The target is a winged helix-turn-helix domain-containing protein from an unclassified Alteromonas.

Target sequence: MNKRTLPRQEQSTPHSIASSTLRDRQKIVEQLRKTKTNTIYFREKLGLISPAPRIKELRERGFVIATTPINARSQDGRLHRNVAEYCLISEPTTSSGECSKG

Starting binder sequence: QEEEEEEDYEEMLQELKESAEALDMVLRRAQQSGGDPDYIEYLERLKEQTERNIEEIERRLRARRR

Predicted starting complex, target first:
Amino acid sequence: MNKRTLPRQEQSTPHSIASSTLRDRQKIVEQLRKTKTNTIYFREKLGLISPAPRIKELRERGFVIATTPINARSQDGRLHRNVAEYCLISEPTTSSGECSKG
Amino acid sequence: QEEEEEEDYEEMLQELKESAEALDMVLRRAQQSGGDPDYIEYLERLKEQTERNIEEIERRLRARRR
């Protein structure tokens, strides 16, 4: 009779905030690959209240992201002026970062 | 009516300056390595537009101080 004890992985730590930040950056990159995207969209559709710190982190990691001030309307119909719109110009990996066709 | 959305003007100016620096860096690298001329032209337009946006924000900040 074989007695075998498998090693247990203990990954149920309560410190998942760091992976949440990583996921937020991933969401931003995935969204910007599709189209240029403003802060109102990130907040209302992606749940990112303030994408600016994540954009700064992405720039530090070698992403080239352009910022443009625009006017954007929120879901409640309010017009917001001086909203940051982000466009992904280049990624640090070898993938060609062509802006979308259009 | 006091709209406080102008607090973002100074943060926007900072973001635009960082954007212009990043575009200038990528533009110089593309020119040095003989990059695609259409891509270089696109970067030049983005940098130019970013510089115009900087001037616009600075103009609005000056107008608000009057």
């Amino acid at each position: 009779m074989n007695k075998r004890t498998l090693p247990r992985q203990e990954q149920s730590t309560p410190h998942s905030i760091a992976s949440s930040t990583l996921r937020d950056r991933q969401k931003i990159v995935e969204q910007l690959r599709k189209t240029k995207t403003n802060t109102i969209y990130f907040r209302e559709k992606l749940g990112l209240i303030s994408p600016a710190p994540r954009i700064k982190e992405l720039r530090e990691r070698g992403f080239v992201i352009a910022t443009t001030p625009i006017n954007a309307r929120s879901q409640d119909g309010r017009l917001h002026r001086n909203v940051a719109e982000y466009c992904l110009i280049s990624e640090p990996t070898t993938s060609s970062g062509e802006c979308s066709k259009g | 009516q006091e709209e406080e959305e102008e607090e973002d003007y100074e943060e926007m100016l900072q973001e635009l300056k960082e954007s212009a620096e990043a575009l200038d860096m990528v533009l110089r690298r593309a020119q040095q390595s003989g990059g695609d001329p259409d891509y270089i032209e696109y970067l030049e337009r983005l940098k130019e537009q970013t510089e115009r946006n900087i001037e616009e924000i600075e103009r609005r900040l000056r107008a608000r101080r009057r």

All structures and outcomes here are computed rather than measured, and real binding may differ.

According to the structural model, the variant combining Y9K and N53L decreases binding to the target. Tyr9, in the binder's first helix, rests against the target's Asn82, whereas lysine finds no lasting partner. In the second helix, Leu53 meets the target's Pro69 just as asparagine does. Other contacts shift as well, but losing the aromatic ring is a plausible cause, although the two mutations are not separated. The starting design remains the incumbent, the best so far.

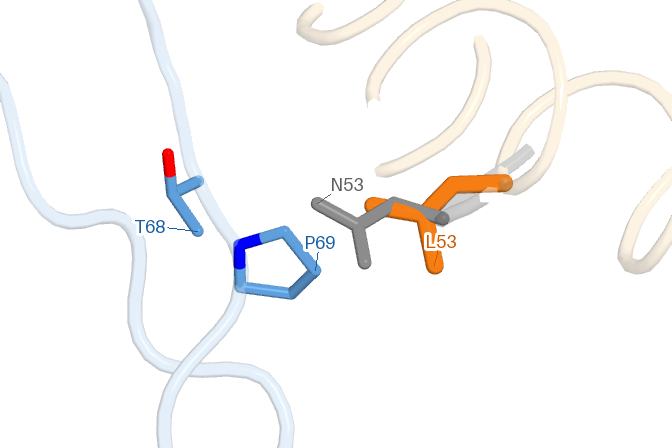
N53L is shown beside the target's Thr68 and Pro69, with the old side chain gray, the new one orange and target residues blue. Each close-up shows one of several predicted models, with close polar atoms joined by dashes; the discussion ignores those that don't recur across predictions.

The V26L mutant is predicted to have higher affinity than the incumbent. Valine and leucine at this first-helix position both lie against Val64, on a strand of the target. Since the partner is unchanged, the gain may come from the longer side chain covering this nonpolar patch more fully, and leucine also suits a helix better. This variant becomes the incumbent.

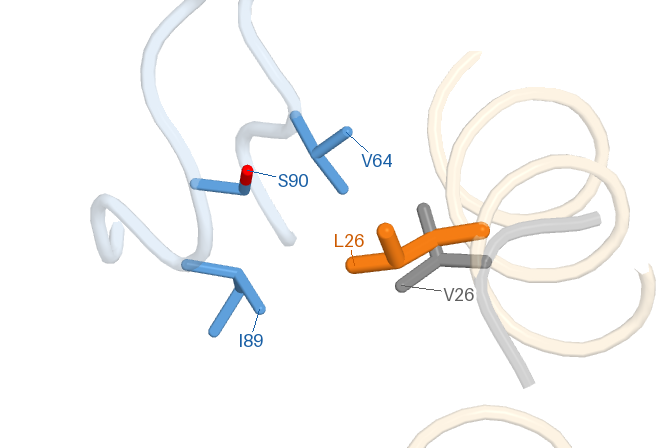
V26L is shown with the target's Val64, Ile89 and Ser90.

M12L likely leaves complex formation unaffected. Leucine takes over methionine's place against the target's Pro69, Asn82 and Ala84, and the binder's Tyr9 gains a hydrogen bond to Asn82. Either medium-sized hydrophobic side chain appears adequate here, and the mutation is not kept.

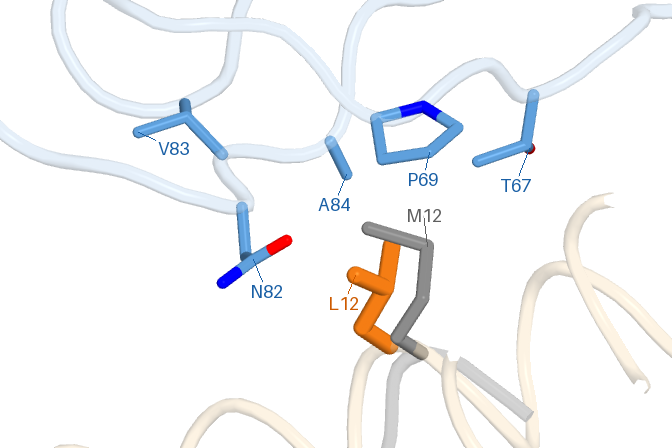
M12L is shown with the target's Thr67, Pro69, Asn82, Val83 and Ala84.

Once M12L, L26Y and R60K are made together, the binder is expected to grip the target more tightly. Tyr26 keeps leucine's contact with the target's Val64 and extends to Ile89 and Ser90. Leu12 meets the target's Asn82 and Ala84 but not Pro69, Tyr9 again hydrogen-bonds to Asn82, and Lys60 only grazes that residue. Because M12L alone is neutral, the broader reach of the tyrosine is the likeliest explanation, though it is not isolated. All three mutations are carried forward.

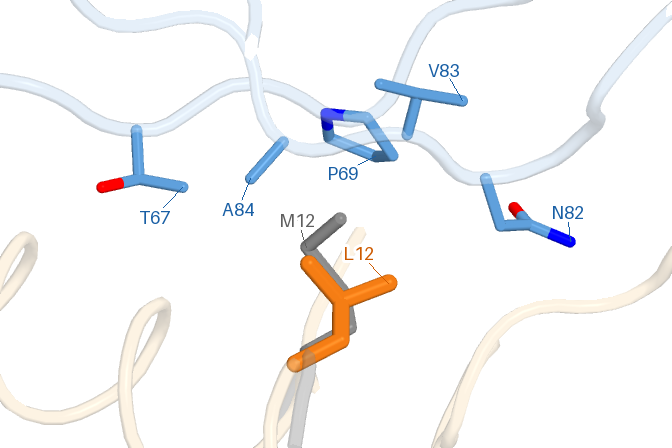
M12L is shown in this combination near the target's Pro69, Asn82 and Ala84.

The variant with E15K and S19K is predicted to bind far less strongly than the incumbent. No reliable bound arrangement emerges, so only the original contacts can be described. The binder's Glu15 lies against the target's Ala52 and Tyr86 and hydrogen-bonds to the latter, while Ser19 sits against Ala66 and Thr67 and bonds to the Thr67 backbone. Lysines could crowd this close fit and bring positive charge near the target's Arg59. Both are discarded.

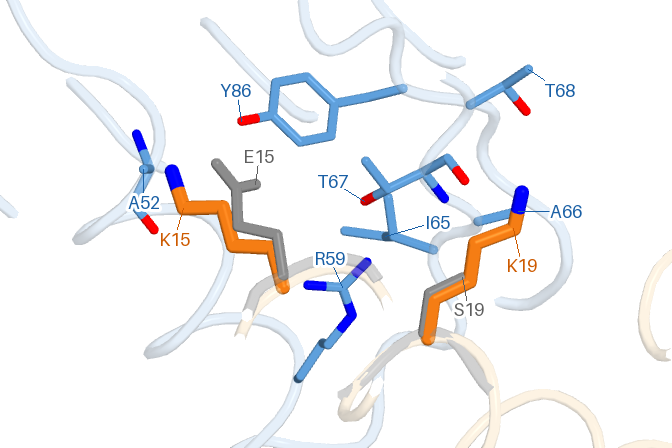
S19K and E15K are laid onto the earlier design's pose, near the target's Ala52, Arg59, Ala66, Thr67 and Tyr86.

In the model, E4Q with E18R decreases binding. Position 4, in the binder's N-terminal loop, has no lasting contact in either form. Glu18, however, forms a salt bridge with the target's Arg59, and its replacement puts a positive charge against both Lys56 and Arg59. The binder's Glu15 pairs with Arg59 instead and gives up its hydrogen bond to Tyr86. The charge reversal is the probable cause, and the incumbent stands.

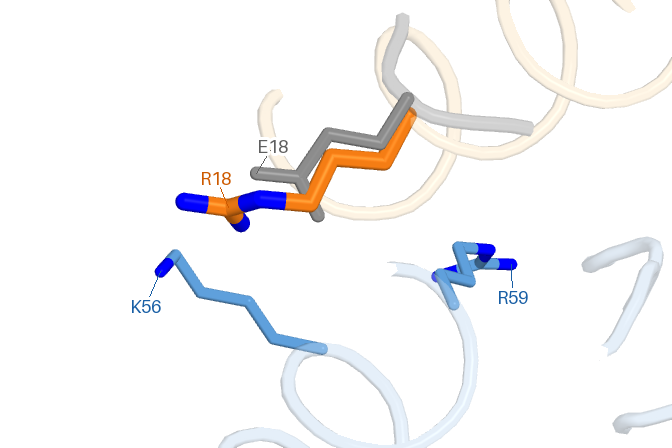
E18R is shown with the target's Lys56 and Arg59.

The prediction classes the E15Q mutant as affinity-neutral. Glutamine still lies against the target's Ala52 and Tyr86, adds contact with Thr67, and hydrogen-bonds to Arg59 in place of Tyr86. The binder's Glu18 also gains a salt bridge to Lys56. A negative charge at position 15 thus seems dispensable when another polar group takes its place. Glu15 is retained.

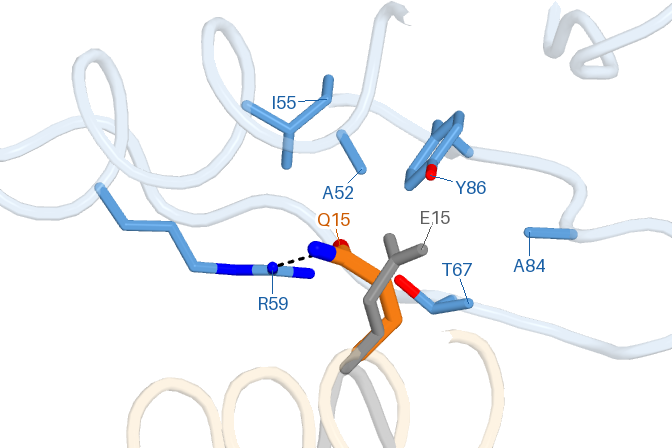
E15Q is shown among the target's Ala52, Ile55, Arg59, Thr67 and Tyr86.

E4N together with E7K likely has little effect on complex formation. Both lie in the binder's N-terminal loop. Position 4 stays free of the target, and Lys7 loses the faint contact that glutamate has with the stretch from His80 to Val83. Such marginal contact presumably contributes little, and neither mutation is adopted.

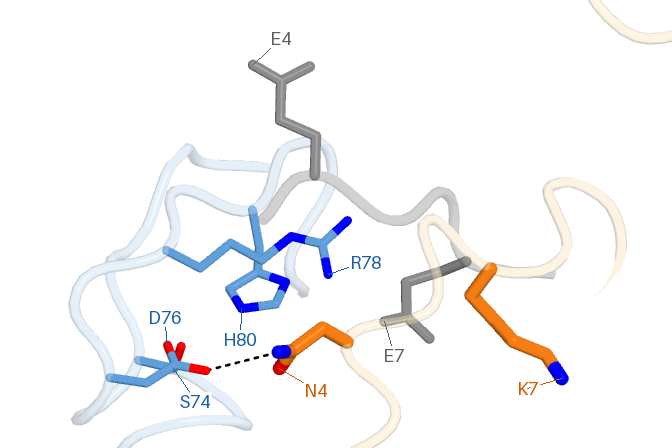
E4N and E7K are shown near the target's Ser74, Asp76, Arg78 and His80, with the old binder laid onto the new pose.

With E2D, the binder is expected to hold the target about as tightly as the incumbent does. Glu2 only brushes the target's Arg78, and the shorter aspartate makes no persistent contact. Opposite charges probably gain little from a fleeting encounter at an exposed chain end. The incumbent is unchanged.

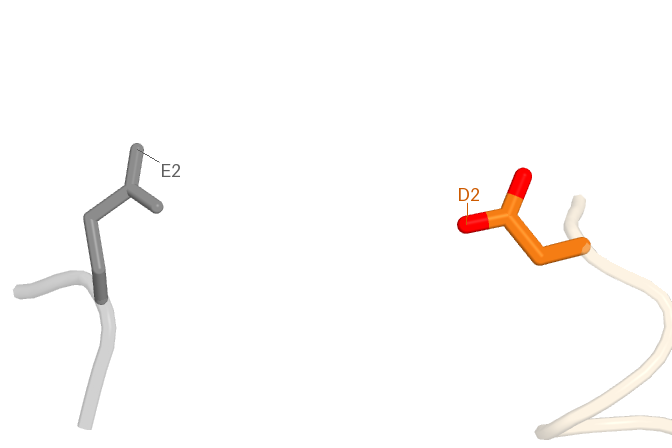
E2D is shown with the old binder laid onto the new pose and no target residue close enough to draw.

The variant carrying E7K, L12F and N53Q appears, by prediction, to bind much less strongly. Phe12 adds the target's Pro69 and Val83 to leucine's partners, but the binder's Tyr9 loses both its packing and its hydrogen bond with Asn82. Gln53 stays against the target's Pro69, and Lys7, tolerated earlier, is again unengaged. The bulky ring may displace Tyr9, though the mutations are not tested singly. Touching more residues need not mean fitting better, and the variant is dropped.

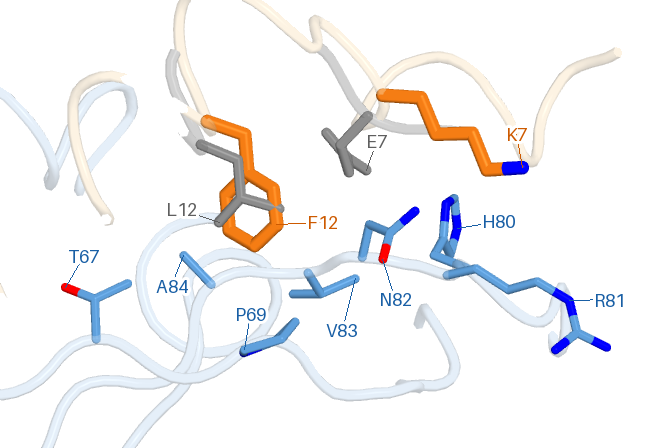
L12F and E7K are shown with the target's Pro69 and the stretch from His80 to Ala84.

According to the model, E4Y with A22V increases binding. Ala22, in the first helix, hardly reaches the target's Val64, whereas valine settles against both Val64 and Arg59. Tyr4 makes only a glancing contact with the target's Leu79. Filling a small gap with nonpolar atoms is the more persuasive explanation, but the tyrosine may contribute. Both mutations enter the incumbent.

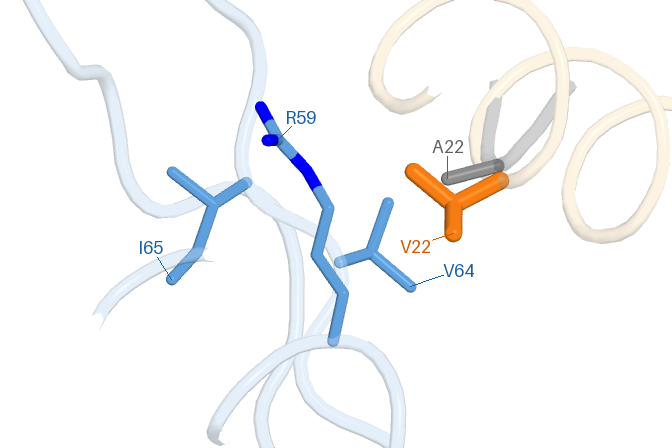
A22V is shown with the target's Arg59, Val64 and Ile65.

The double mutant E15D and I57M has a computed affinity similar to the incumbent's. Asp15 leaves the target's Ala52 but keeps the hydrogen bond to Tyr86, adds one to Thr67 and forms a salt bridge with Arg59. In the second helix, Met57 reaches the target's Asn82, which isoleucine only skims. The added contacts do not explain the unchanged outcome, and neither mutation is kept.

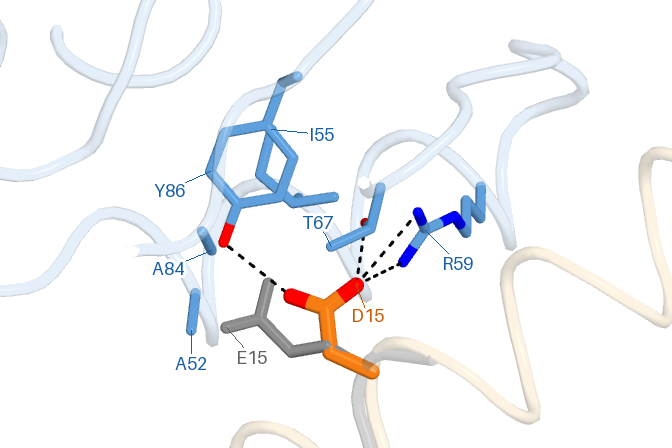
E15D is shown among the target's Ala52, Arg59, Thr67 and Tyr86.

Together, E18L, L23K and L46E likely disfavor complex formation severely. The model cannot place this variant on the target with confidence. In the incumbent, Glu18 forms salt bridges with the target's Lys56 and Arg59, Leu23 covers Ala66, and Leu46 lies against Ala66 and Ile89. The mutations remove charge where it has partners and introduce it against a nonpolar surface. Any of them could be responsible, and all are rejected.

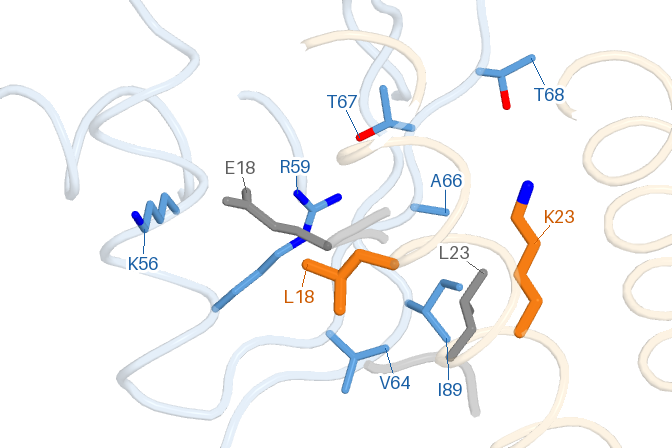
L23K and E18L are shown with the target's Lys56, Arg59, Val64, Ala66 and Ile89.

Once L12P is made, the binder is predicted to grip the target far more loosely. Leu12 rests on the target's Asn82 and Ala84, and with proline no dependable complex is obtained. Proline lacks the backbone amide hydrogen that a helix requires, so it probably distorts the first helix while also removing leucine's packing. Leucine stays.

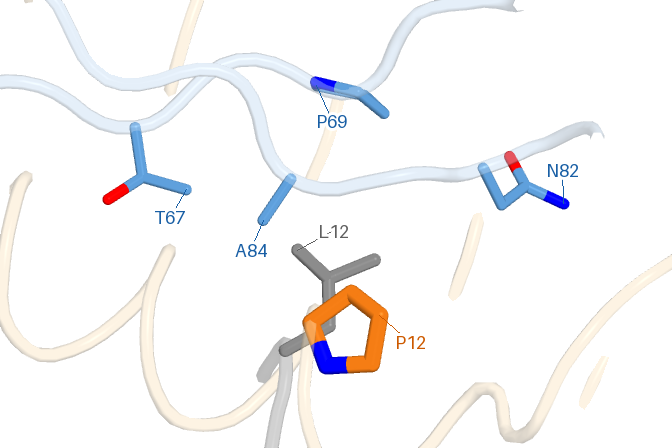
L12P is shown with the target's Thr67, Pro69, Asn82 and Ala84.

The variant with A30L and D38R seems, in the prediction, to bind more strongly than the incumbent. Position 30 in the first helix and position 38 in the second have no stable contact with the target before or after, so the contacts do not account for the gain. An effect on the binder's own fold is conceivable. Both mutations are carried forward.

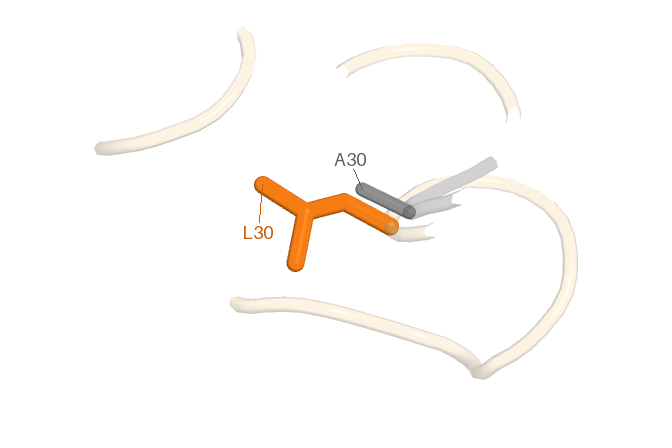
A30L is shown with no target residue close enough to draw.

According to the structural model, E15Q with Q49R leaves binding essentially unchanged. Gln15 again meets the target's Ala52, Thr67 and Tyr86 and hydrogen-bonds to Arg59, while position 49, in the second helix, remains unengaged. The same exchange of polar partners appears to be tolerated in this later background. The incumbent is retained.

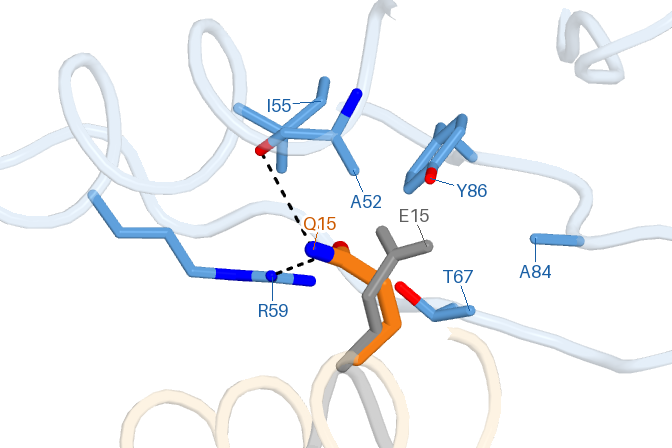
E15Q is shown in this combination with the target's Ala52, Arg59, Thr67 and Tyr86.

The triple mutant E6Y, Q49V and I57D is predicted to have reduced affinity. Tyr6 lies against the target's Asn82 and Val83, where the loop glutamate only grazes Arg81 and Asn82. Val49 contacts no target residue, and Asp57 loses isoleucine's slight touch on Asn82. The contacts offer no clear cause, but valine and aspartate are both poorer helix formers than the residues they replace and may weaken the second helix. None is adopted.

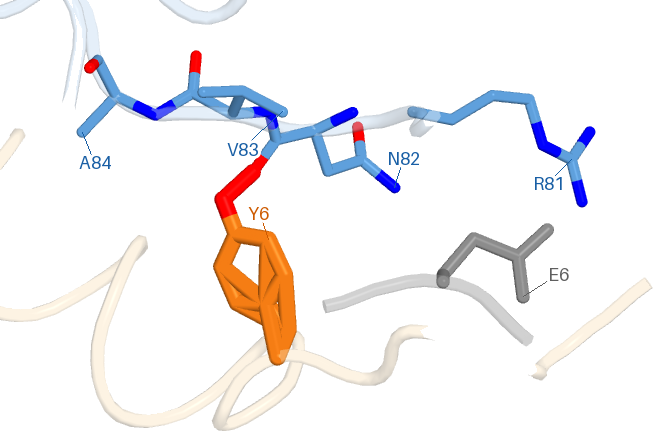
E6Y is shown near the target's Arg81, Asn82, Val83 and Ala84, with the old binder laid onto the new pose.

Y4W combined with E11W likely disfavors complex formation. In the incumbent, Tyr4 now rests on the target's His80 and Glu11 on Ala52. Trp4 only brushes His80 and Arg81, and Trp11 finds no consistent partner. The binder's Glu15 gains a salt bridge to Arg59, apparently without compensating. The large rings seem to fit neither site, and the incumbent stands.

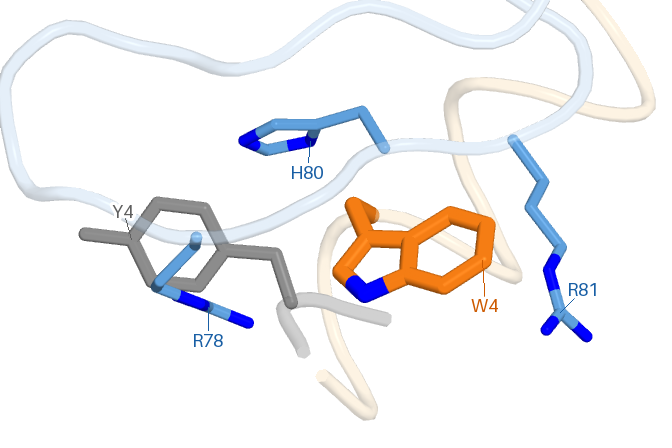
Y4W is shown near the target's Arg78, His80 and Arg81, with the old binder laid onto the new pose.

The best design overall is therefore the variant that introduces A30L and D38R, which also carries E4Y, M12L, A22V, V26Y and R60K relative to the start. It is predicted to bind far better than the starting design, with a confidently modelled interface.

Final binder sequence: QEEYEEEDYEELLQELKESAEVLDMYLRRLQQSGGDPRYIEYLERLKEQTERNIEEIERKLRARRR

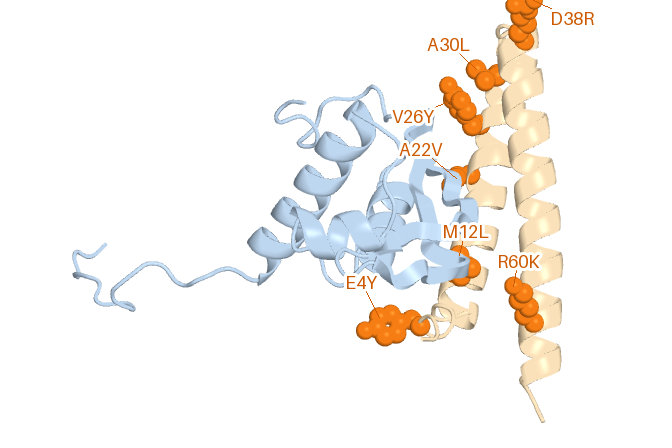
The whole final complex is shown with the target pale blue, the binder pale orange and side chains that differ from the start as orange spheres.

The predictions favor a binder whose intact first helix carries most of the interface and covers the target's nonpolar strand surface. Valine at binder position 22 and tyrosine at 26 lie over the target's Val64, with the tyrosine extending to Ile89 and Ser90, although both arrive alongside other mutations. The binder's Leu16, Leu23, Leu43 and Leu46 complete this cover at Thr67, Ala66 and Ile89, and Asn53 meets Pro69. Near the target's Asn82 and Ala84, the preference is for tyrosine at binder position 9 and leucine or methionine at 12, with Tyr4 resting on nearby His80.

The polar part of the site appears to want glutamate at binder position 18, facing the target's Lys56 and Arg59, and a hydrogen-bonding glutamate, glutamine or aspartate at 15, near Tyr86. The small Ser19 bonds to the backbone of the target's Thr67. The predictions argue against proline at binder position 12 and, less directly because the mutations come in groups, against positive charge at 15, 18 or 19, charged replacements for Leu23 and Leu46, phenylalanine at 12, and tryptophan at 4 or 11.